Side-chain replacements in an antibody Fv against an Mth938 domain-containing protein

The target was the Mth938 domain-containing protein from Anatidae.

Target sequence: MSSPEIASLSWGQMKVKGCSTTYKDCKVWPGGSRTWDWRETGTNHSPGVQPADLEEVVKKGVQTVVIGRGMSEALQVPSSTVDYLKKNGIEVVVLQTEKAVEEYNALAARGVKVGGVFHSTC

Starting Fv, numbered sequentially along each chain: VH: QVQLVQSGAEVKKPGSSVKVSCKSSGGTLTDVTISWVRQAPGQGLDWMGGIDPDYDDTAYAQKFQGRVTISADIFSNTAYMELNSLTSEDTAVYFCARAEVTESGEFEVVWGQGTTVTVSS VL: QSALTQPPAVSGTPGQRVTISCSGSDSNIELYAVNWYQQFPGTAPKLLIYSDEDRPSVVPDRFSGSKSGTSASLAISGLQSEDEAEYYCAAMDKSSNAGVFGGGTQLTVL

The predicted pose of the binder on its target:
């Protein structure tokens, strides 16, 4: 299964190529995507992204996880979450969301099994 | 069908503030974004800012930064825009817009009817 | 002056195809989704096109959007008198950290 391209980005608006659904925040992995709803895990901007937010993506067997931390970089990514990914042998990239989308798409185009979680507002 | 009903027209003096409400019916303020856009007489559309009520994320256009506050109350299904330190250049129709992904996966934007704010001495 | 430049006016005759351009930059159109809105006098805008080229099912298929590099285009085929309206492109702009509308294009059907 290949990692799908993120086809468009705007504040509060994301589209994954081959998916008919538009998202606010999204998770993507080789062969799929869905809504990223922080209420499922209790995530807030601070202290930020939790390992629980990434478990689904990690279970898909990715080499790299890209985290888009918001258009204004308001979403924190604590070292415990980065360490969780590293402990699972996964390379992690944390960027402002537009740059995160660029990097994710570049990795996907090269055939890397890349997954990600993207926050499209602040 | 989702509708946005905005508060009524206002006449304001320079230096005062205005707070416009935008009530959603037929749909909630969860899983959406709300934008505020104004249009001065005979002019184009001017984006002011927006809110993601799920996370209380707000964004503001630089020209309004410090004068505008956008908020939402999910329990009352109402979004608000407050603009302070009014001048005659703030005379405009103010619109709210609600963007949502429908059940069919389409992106849908519903607009309020607009609120006329007139600033004069 | 908007970061998105549209021609102030475009005209066509019934049945023809017209295009409305939206010129931006690597800080807006190149990076972010382009939406298009239609506005009749005295009314709120209406979404025509989202995510560069997607059309809501309620919008007639004679409306289409496209994007190339830093420019976007709205095309209207089979032009009708009811298409006479103001048209706006919109996108986020990184340099101003805001959503931005183009200046608007008045379409006249002759």
């Amino acid at each position: 299964m290949s990692s799908p391209e993120i086809a468009s980005l705007s504040w509060g608006q994301m589209k994954v190529k081959g998916c008919s659904t538009t998202y606010k925040d999204c998770k993507v992995w080789p062969g799929g995507s869905r809504t990223w709803d922080w209420r499922e895990t209790g995530t807030n901007h601070s202290p930020g992204v939790q390992p629980a937010d990434l478990e689904e993506v990690v279970k898909k067997g990715v080499q790299t996880v890209v985290i888009g931390r918001g258009m204004s970089e308001a979403l924190q990514v604590p070292s415990s979450t980065v360490d969780y990914l590293k402990k699972n042998g996964i390379e992690v990239v944390v960027l402002q969301t537009e740059k995160a989308v660029e990097e994710y798409n570049a990795l996907a185009a090269r055939g890397v099994k890349v997954g990600g979680v993207f926050h499209s507002t602040c | 069908q989702v509708q946005l009903v905005q508060s009524g027209a206002e006449v304001k003096k320079p230096g005062s503030s205005v707070k416009v409400s935008c009530k959603s019916s037929g749909g909630t303020l969860t899983d959406v974004t709300i934008s505020w856009v104004r249009q001065a007489p005979g002019q184009g559309l001017d984006w002011m800012g927006g809110i993601d009520p799920d996370y209380d994320d707000t964004a503001y256009a630089q020209k309004f930064q410090g004068r505008v506050t956008i908020s939402a109350d999910i329990f009352s299904n109402t979004a608000y825009m407050e603009l302070n330190s009014l001048t005659s250049e703030d005379t405009a129709v103010y619109f709210c817009a609600r963007a949502e992904v429908t059940e069919s996966g389409e992106f849908e934007v519903v607009w309020g009817q607009g609120t006329t704010v007139t600033v004069s001495s | 002056q908007s970061a998105l430049t549209q021609p102030p006016a475009v005209s066509g005759t019934p049945g023809q195809r017209v295009t409305i351009s939206c010129s931006g930059s690597d800080s807006n159109i190149e990076l972010y989704a382009v939406n298009w809105y239609q506005q009749f006098p005295g009314t709120a805008p209406k979404l025509l096109i989202y995510s560069d080229e997607d059309r809501p099912s309620v919008v007639p298929d004679r409306f289409s959007g496209s994007k190339s590099g830093t420019s976007a285009s709205l095309a209207i085929s089979g032009l009708q008198s009811e298409d006479e309206a103001e048209y706006y492109c919109a996108a986020m702009d990184k340099s101003s950290n805001a959503g931005v509308f183009g200046g608007g294009t008045q379409l006249t059907v002759l």

All structures and binding outcomes here came from prediction, and none was measured.

The short version for VL A33G: likely worse binding. This CDR-L1 position kept its backbone hydrogen bond to target L9 and added one to S10. However, VL Y32 lost its packing against target L9 and M71, and VL S51 lost its bond to S8. The more flexible glycine may have unsettled the loop. The starting design remained the template, the best design so far.

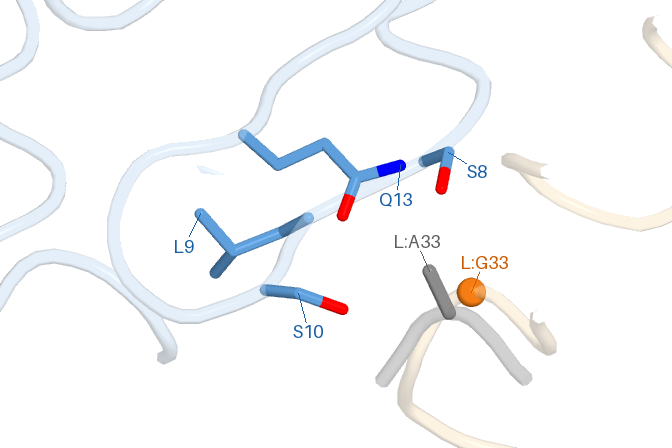
VL A33G near target S8, L9, S10 and Q13, with the old side chain gray, the new one orange and target residues blue. Dashes in these pictures mark polar contacts in a single prediction; the text goes by what most predictions agree on, which may be fewer bonds.

VL S51L appeared to impair predicted binding. The CDR-L2 serine had hydrogen-bonded to target S8 and Q13, whereas leucine could only lie against Q13, M14, K15 and T22. VH D57 also lost some contact with target T121 and C122. A small polar group seemed to suit this spot better than hydrophobic bulk, and serine stayed.

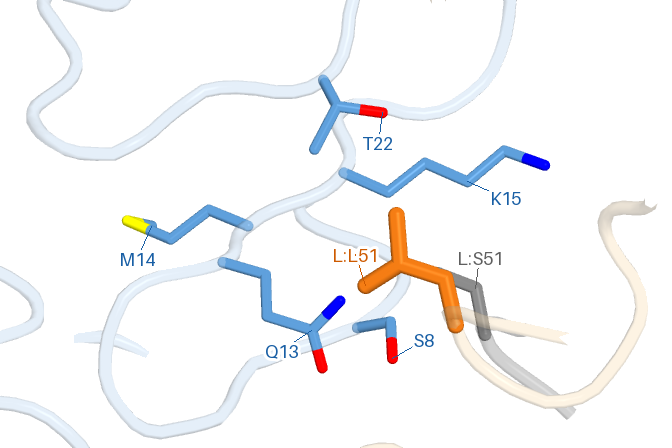
VL S51L with target S8, Q13, M14, K15 and T22.

Next came VH Y55W, D57M and F107H with VL D54Q, and the resulting Fv was predicted to bind far more loosely than the template. The original residues had reached target W38 and H119 (VH Y55), H45, H119, T121 and C122 (VH D57), Q13 and T22 (VH F107), and K15 (a salt bridge from VL D54). The variant could not be placed reliably on the target, so its contacts were unknown. Removing the aspartates' polar bonds was a plausible cause, but no single replacement could be blamed. All were dropped.

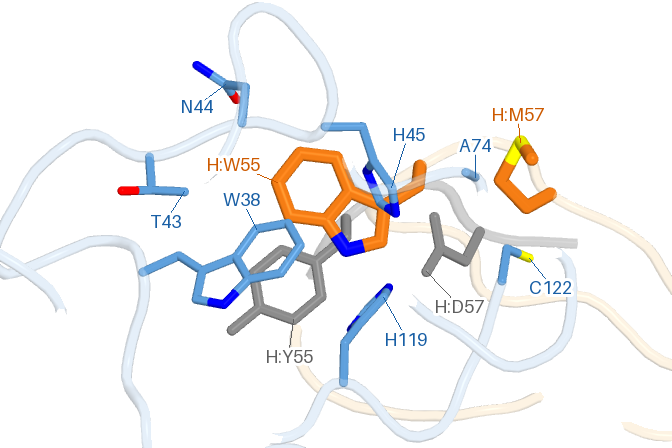
VH Y55W and D57M with target W38, H45, H119 and C122.

Bearing VL Y32N, the Fv was expected to bind much less strongly. Asparagine still hydrogen-bonded to target E98, but lacked the tyrosine's packing against L9, M71 and E98, and the VL K94 salt bridge to E98 also went. The ring, covering a partly hydrophobic patch, was probably what mattered, and tyrosine was retained.

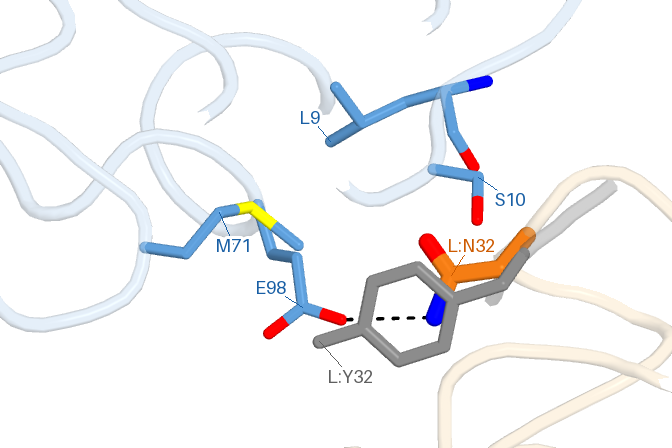
VL Y32N with target L9, S10, M71 and E98.

For VH G105L, the short version was likely better binding. Glycine in CDR-H3 had made a backbone hydrogen bond with target T22, while leucine gave that up and only grazed S20 and T21. VH V101 gained contact with target K24, and VL S51 lost its bond to S8. These contacts did not clearly explain the gain, but the variant became the template.

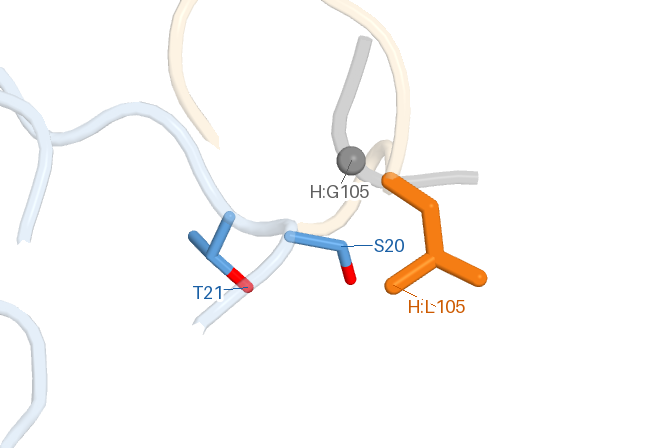
VH G105L beside target S20 and T21.

VH T58I with VH E108T appeared to improve modelled binding. Position 58 in CDR-H2 only brushed target W11 and C122 with either side chain, and position 108 in CDR-H3 never held a lasting contact. The interface offered no explanation, and neither replacement could be credited alone. Both were carried forward.

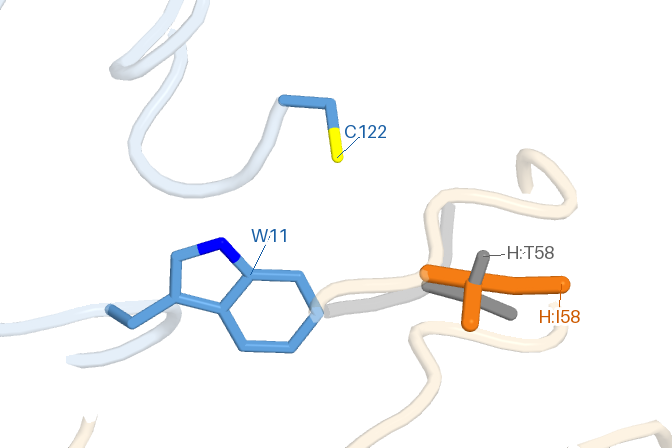
VH T58I near target W11 and C122.

The reversion VH L105G gave an Fv predicted to bind about as tightly as the template. The backbone bond with target T22 returned, and VL N35 gained a hydrogen bond to target Q13. Leucine's earlier advantage therefore looked uncertain or dependent on its background, though it stayed in the template.

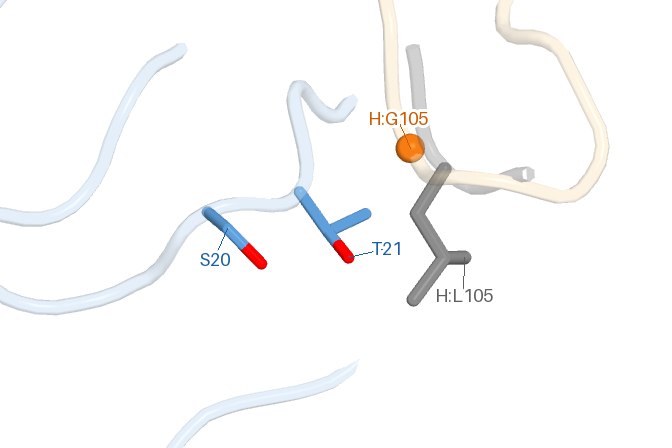
VH L105G beside target S20 and T21.

Carrying VH E100D, L105G and F107W plus VL K94R, the Fv was computed to bind more strongly. Glycine again brought the bond with target T22, and VL N35 again reached Q13. Tryptophan lay against target Q13 and T22 as phenylalanine had, arginine kept the CDR-L3 salt bridge to E98, and VH position 100 stayed without a stable contact. The larger ring may have covered more surface, but its contribution was not isolated. This became the template.

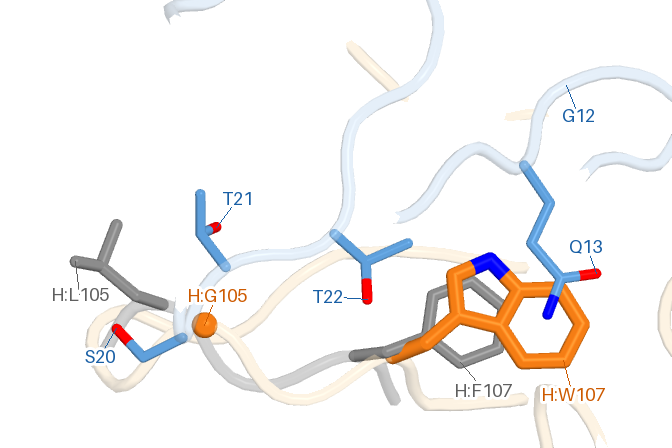
VH F107W and L105G with target G12, Q13, S20, T21 and T22.

In short, VH V101I likely changed nothing. Both branched side chains rested against target T22 from CDR-H3, and the extra carbon found no new partner. Valine was kept.

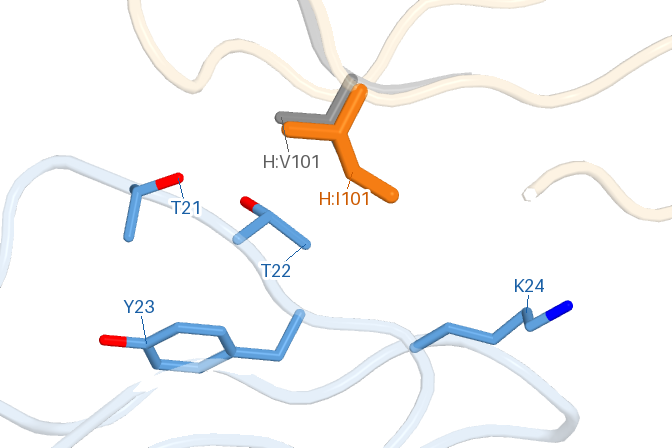
VH V101I with target T21, T22, Y23 and K24.

VL R94K appeared to have no real effect on predicted binding. Lysine preserved the salt bridge to target E98, although it sat near the like charge of target K99. Either positive residue seemed adequate, suggesting that arginine had not driven the earlier gain by itself. Arginine remained.

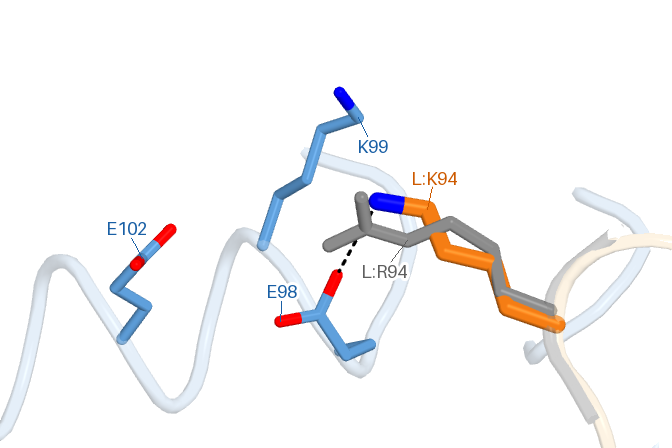
VL R94K with target E98, K99 and E102.

With VH W107Y under evaluation, the modelled Fv bound about as tightly as the template. Tyrosine covered target Q13 and T22 just as tryptophan had, so this surface apparently accepted aromatic rings of different sizes. The template kept tryptophan.

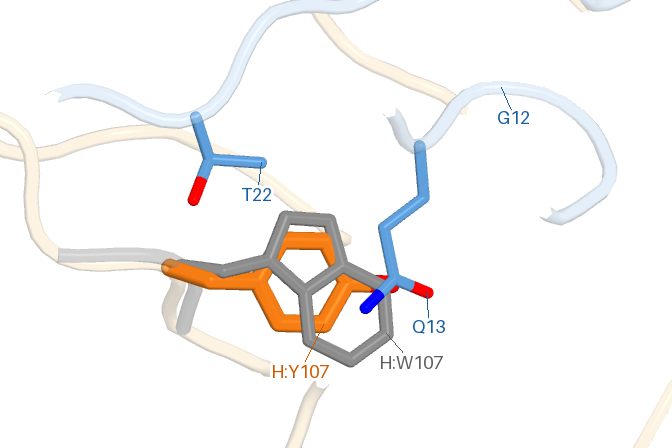
VH W107Y with target G12, Q13 and T22.

Bearing VH Y55H, the Fv was expected to bind with essentially unchanged strength. Histidine in CDR-H2 still leaned on target W38 and H119, but lost the tyrosine's hydrogen bond to the W38 backbone. A salt bridge from VH D54 to target R39 also disappeared. Neither bond seemed essential, and tyrosine stayed.

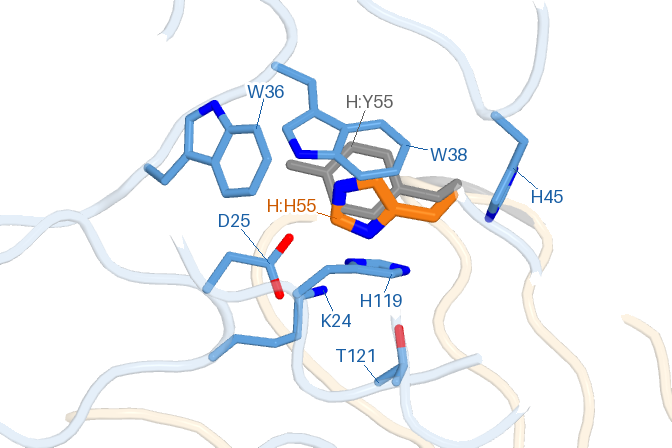
VH Y55H with target K24, W38, H45 and H119.

The short version for VL N35F: likely no change. This CDR-L1 position traded a hydrogen bond to target Q13 for packing against S10 and Q13. VL S51 also gained contact with target K15, and VH G105 added backbone bonding to T22. The gains may have offset the loss, and asparagine was retained.

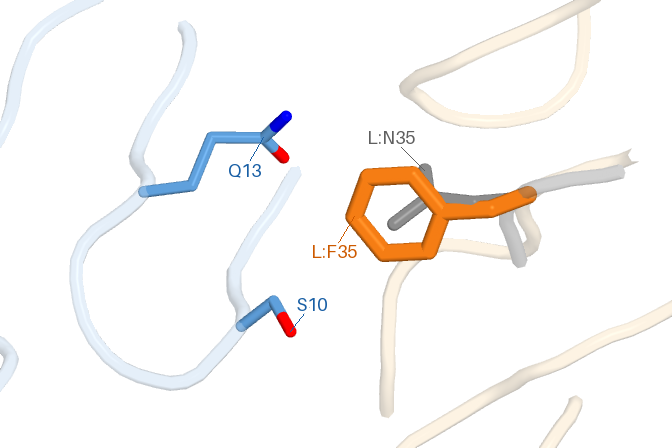
VL N35F with target S10 and Q13.

VH Y55V appeared to leave computed binding about the same. Valine lost the bond to the target W38 backbone and the contact with H119, nestling against W38 and H45 instead. Contact with W38 apparently did not require a ring. The template was unchanged.

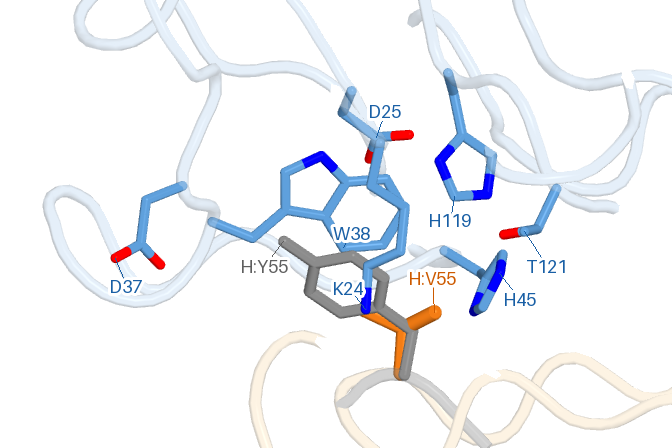
VH Y55V with target W38, H45 and H119.

Then came VH V32T, I51V, Y55F and D57S, which together made a predicted looser binder than the template. VH position 32 kept its backbone bond to target K24, and position 51 still only skimmed W11. Phenylalanine met target W38 and H45 without tyrosine's hydrogen bond. Serine kept a bond to target H45 and some contact with C122, but lost the aspartate's bonds to H119, T121 and the C122 backbone. The VH D54 bridge to target R39 and the VL M92 contact with M71 also went. Since position 55 had tolerated histidine and valine, D57S was the likeliest cause, though it was never tried alone. None was kept.

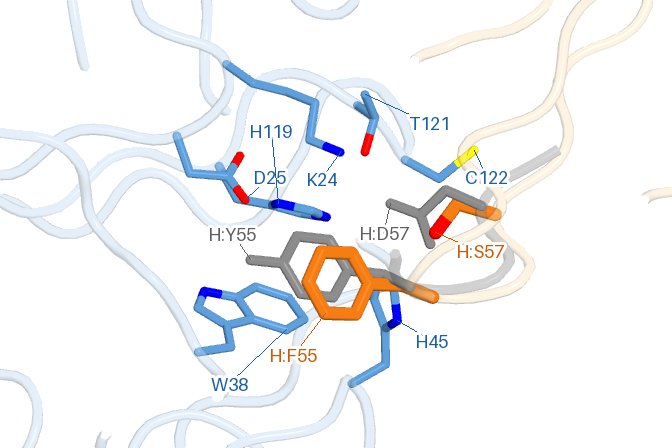
VH D57S and Y55F with target W38, H45, H119, T121 and C122.

The best design overall carried VH T58I, E100D, F107W and E108T and VL K94R, with VH G105 restored. It was predicted to bind far better than the start, with a confidently modelled interface.

Final Fv: VH: QVQLVQSGAEVKKPGSSVKVSCKSSGGTLTDVTISWVRQAPGQGLDWMGGIDPDYDDIAYAQKFQGRVTISADIFSNTAYMELNSLTSEDTAVYFCARADVTESGEWTVVWGQGTTVTVSS VL: QSALTQPPAVSGTPGQRVTISCSGSDSNIELYAVNWYQQFPGTAPKLLIYSDEDRPSVVPDRFSGSKSGTSASLAISGLQSEDEAEYYCAAMDRSSNAGVFGGGTQLTVL

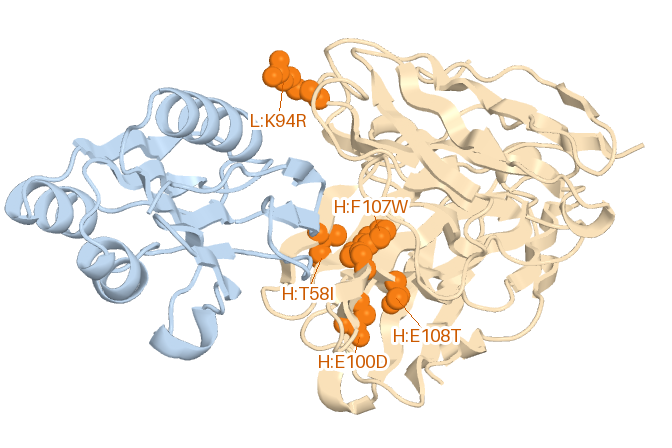
The final complex, with the target pale blue, the Fv pale orange and side chains that differ from the start as orange spheres.

On the VL side, the predictions favored tyrosine at 32 over target L9, M71 and E98, alanine at 33 against the L9 backbone, a small polar residue at 51 near Q13, and a positive charge at 94 for E98. On the VH side, they favored aspartate at 57 among target H45, H119, T121 and C122, inferred from combined replacements, and an aromatic ring at 107 over Q13 and T22. The final model also paired VH D31, D52 and D54 and VL D54 with the target's basic K15, K24 and R39, and set VH T33, VH A59 and VL M92 against W11, though none of these was tested alone.

VH 55, 101 and 105 and VL 35 allowed some latitude. The predictions argued against asparagine at VL 32, glycine at VL 33, leucine at VL 51 and, less certainly, giving up the aspartate at VH 57.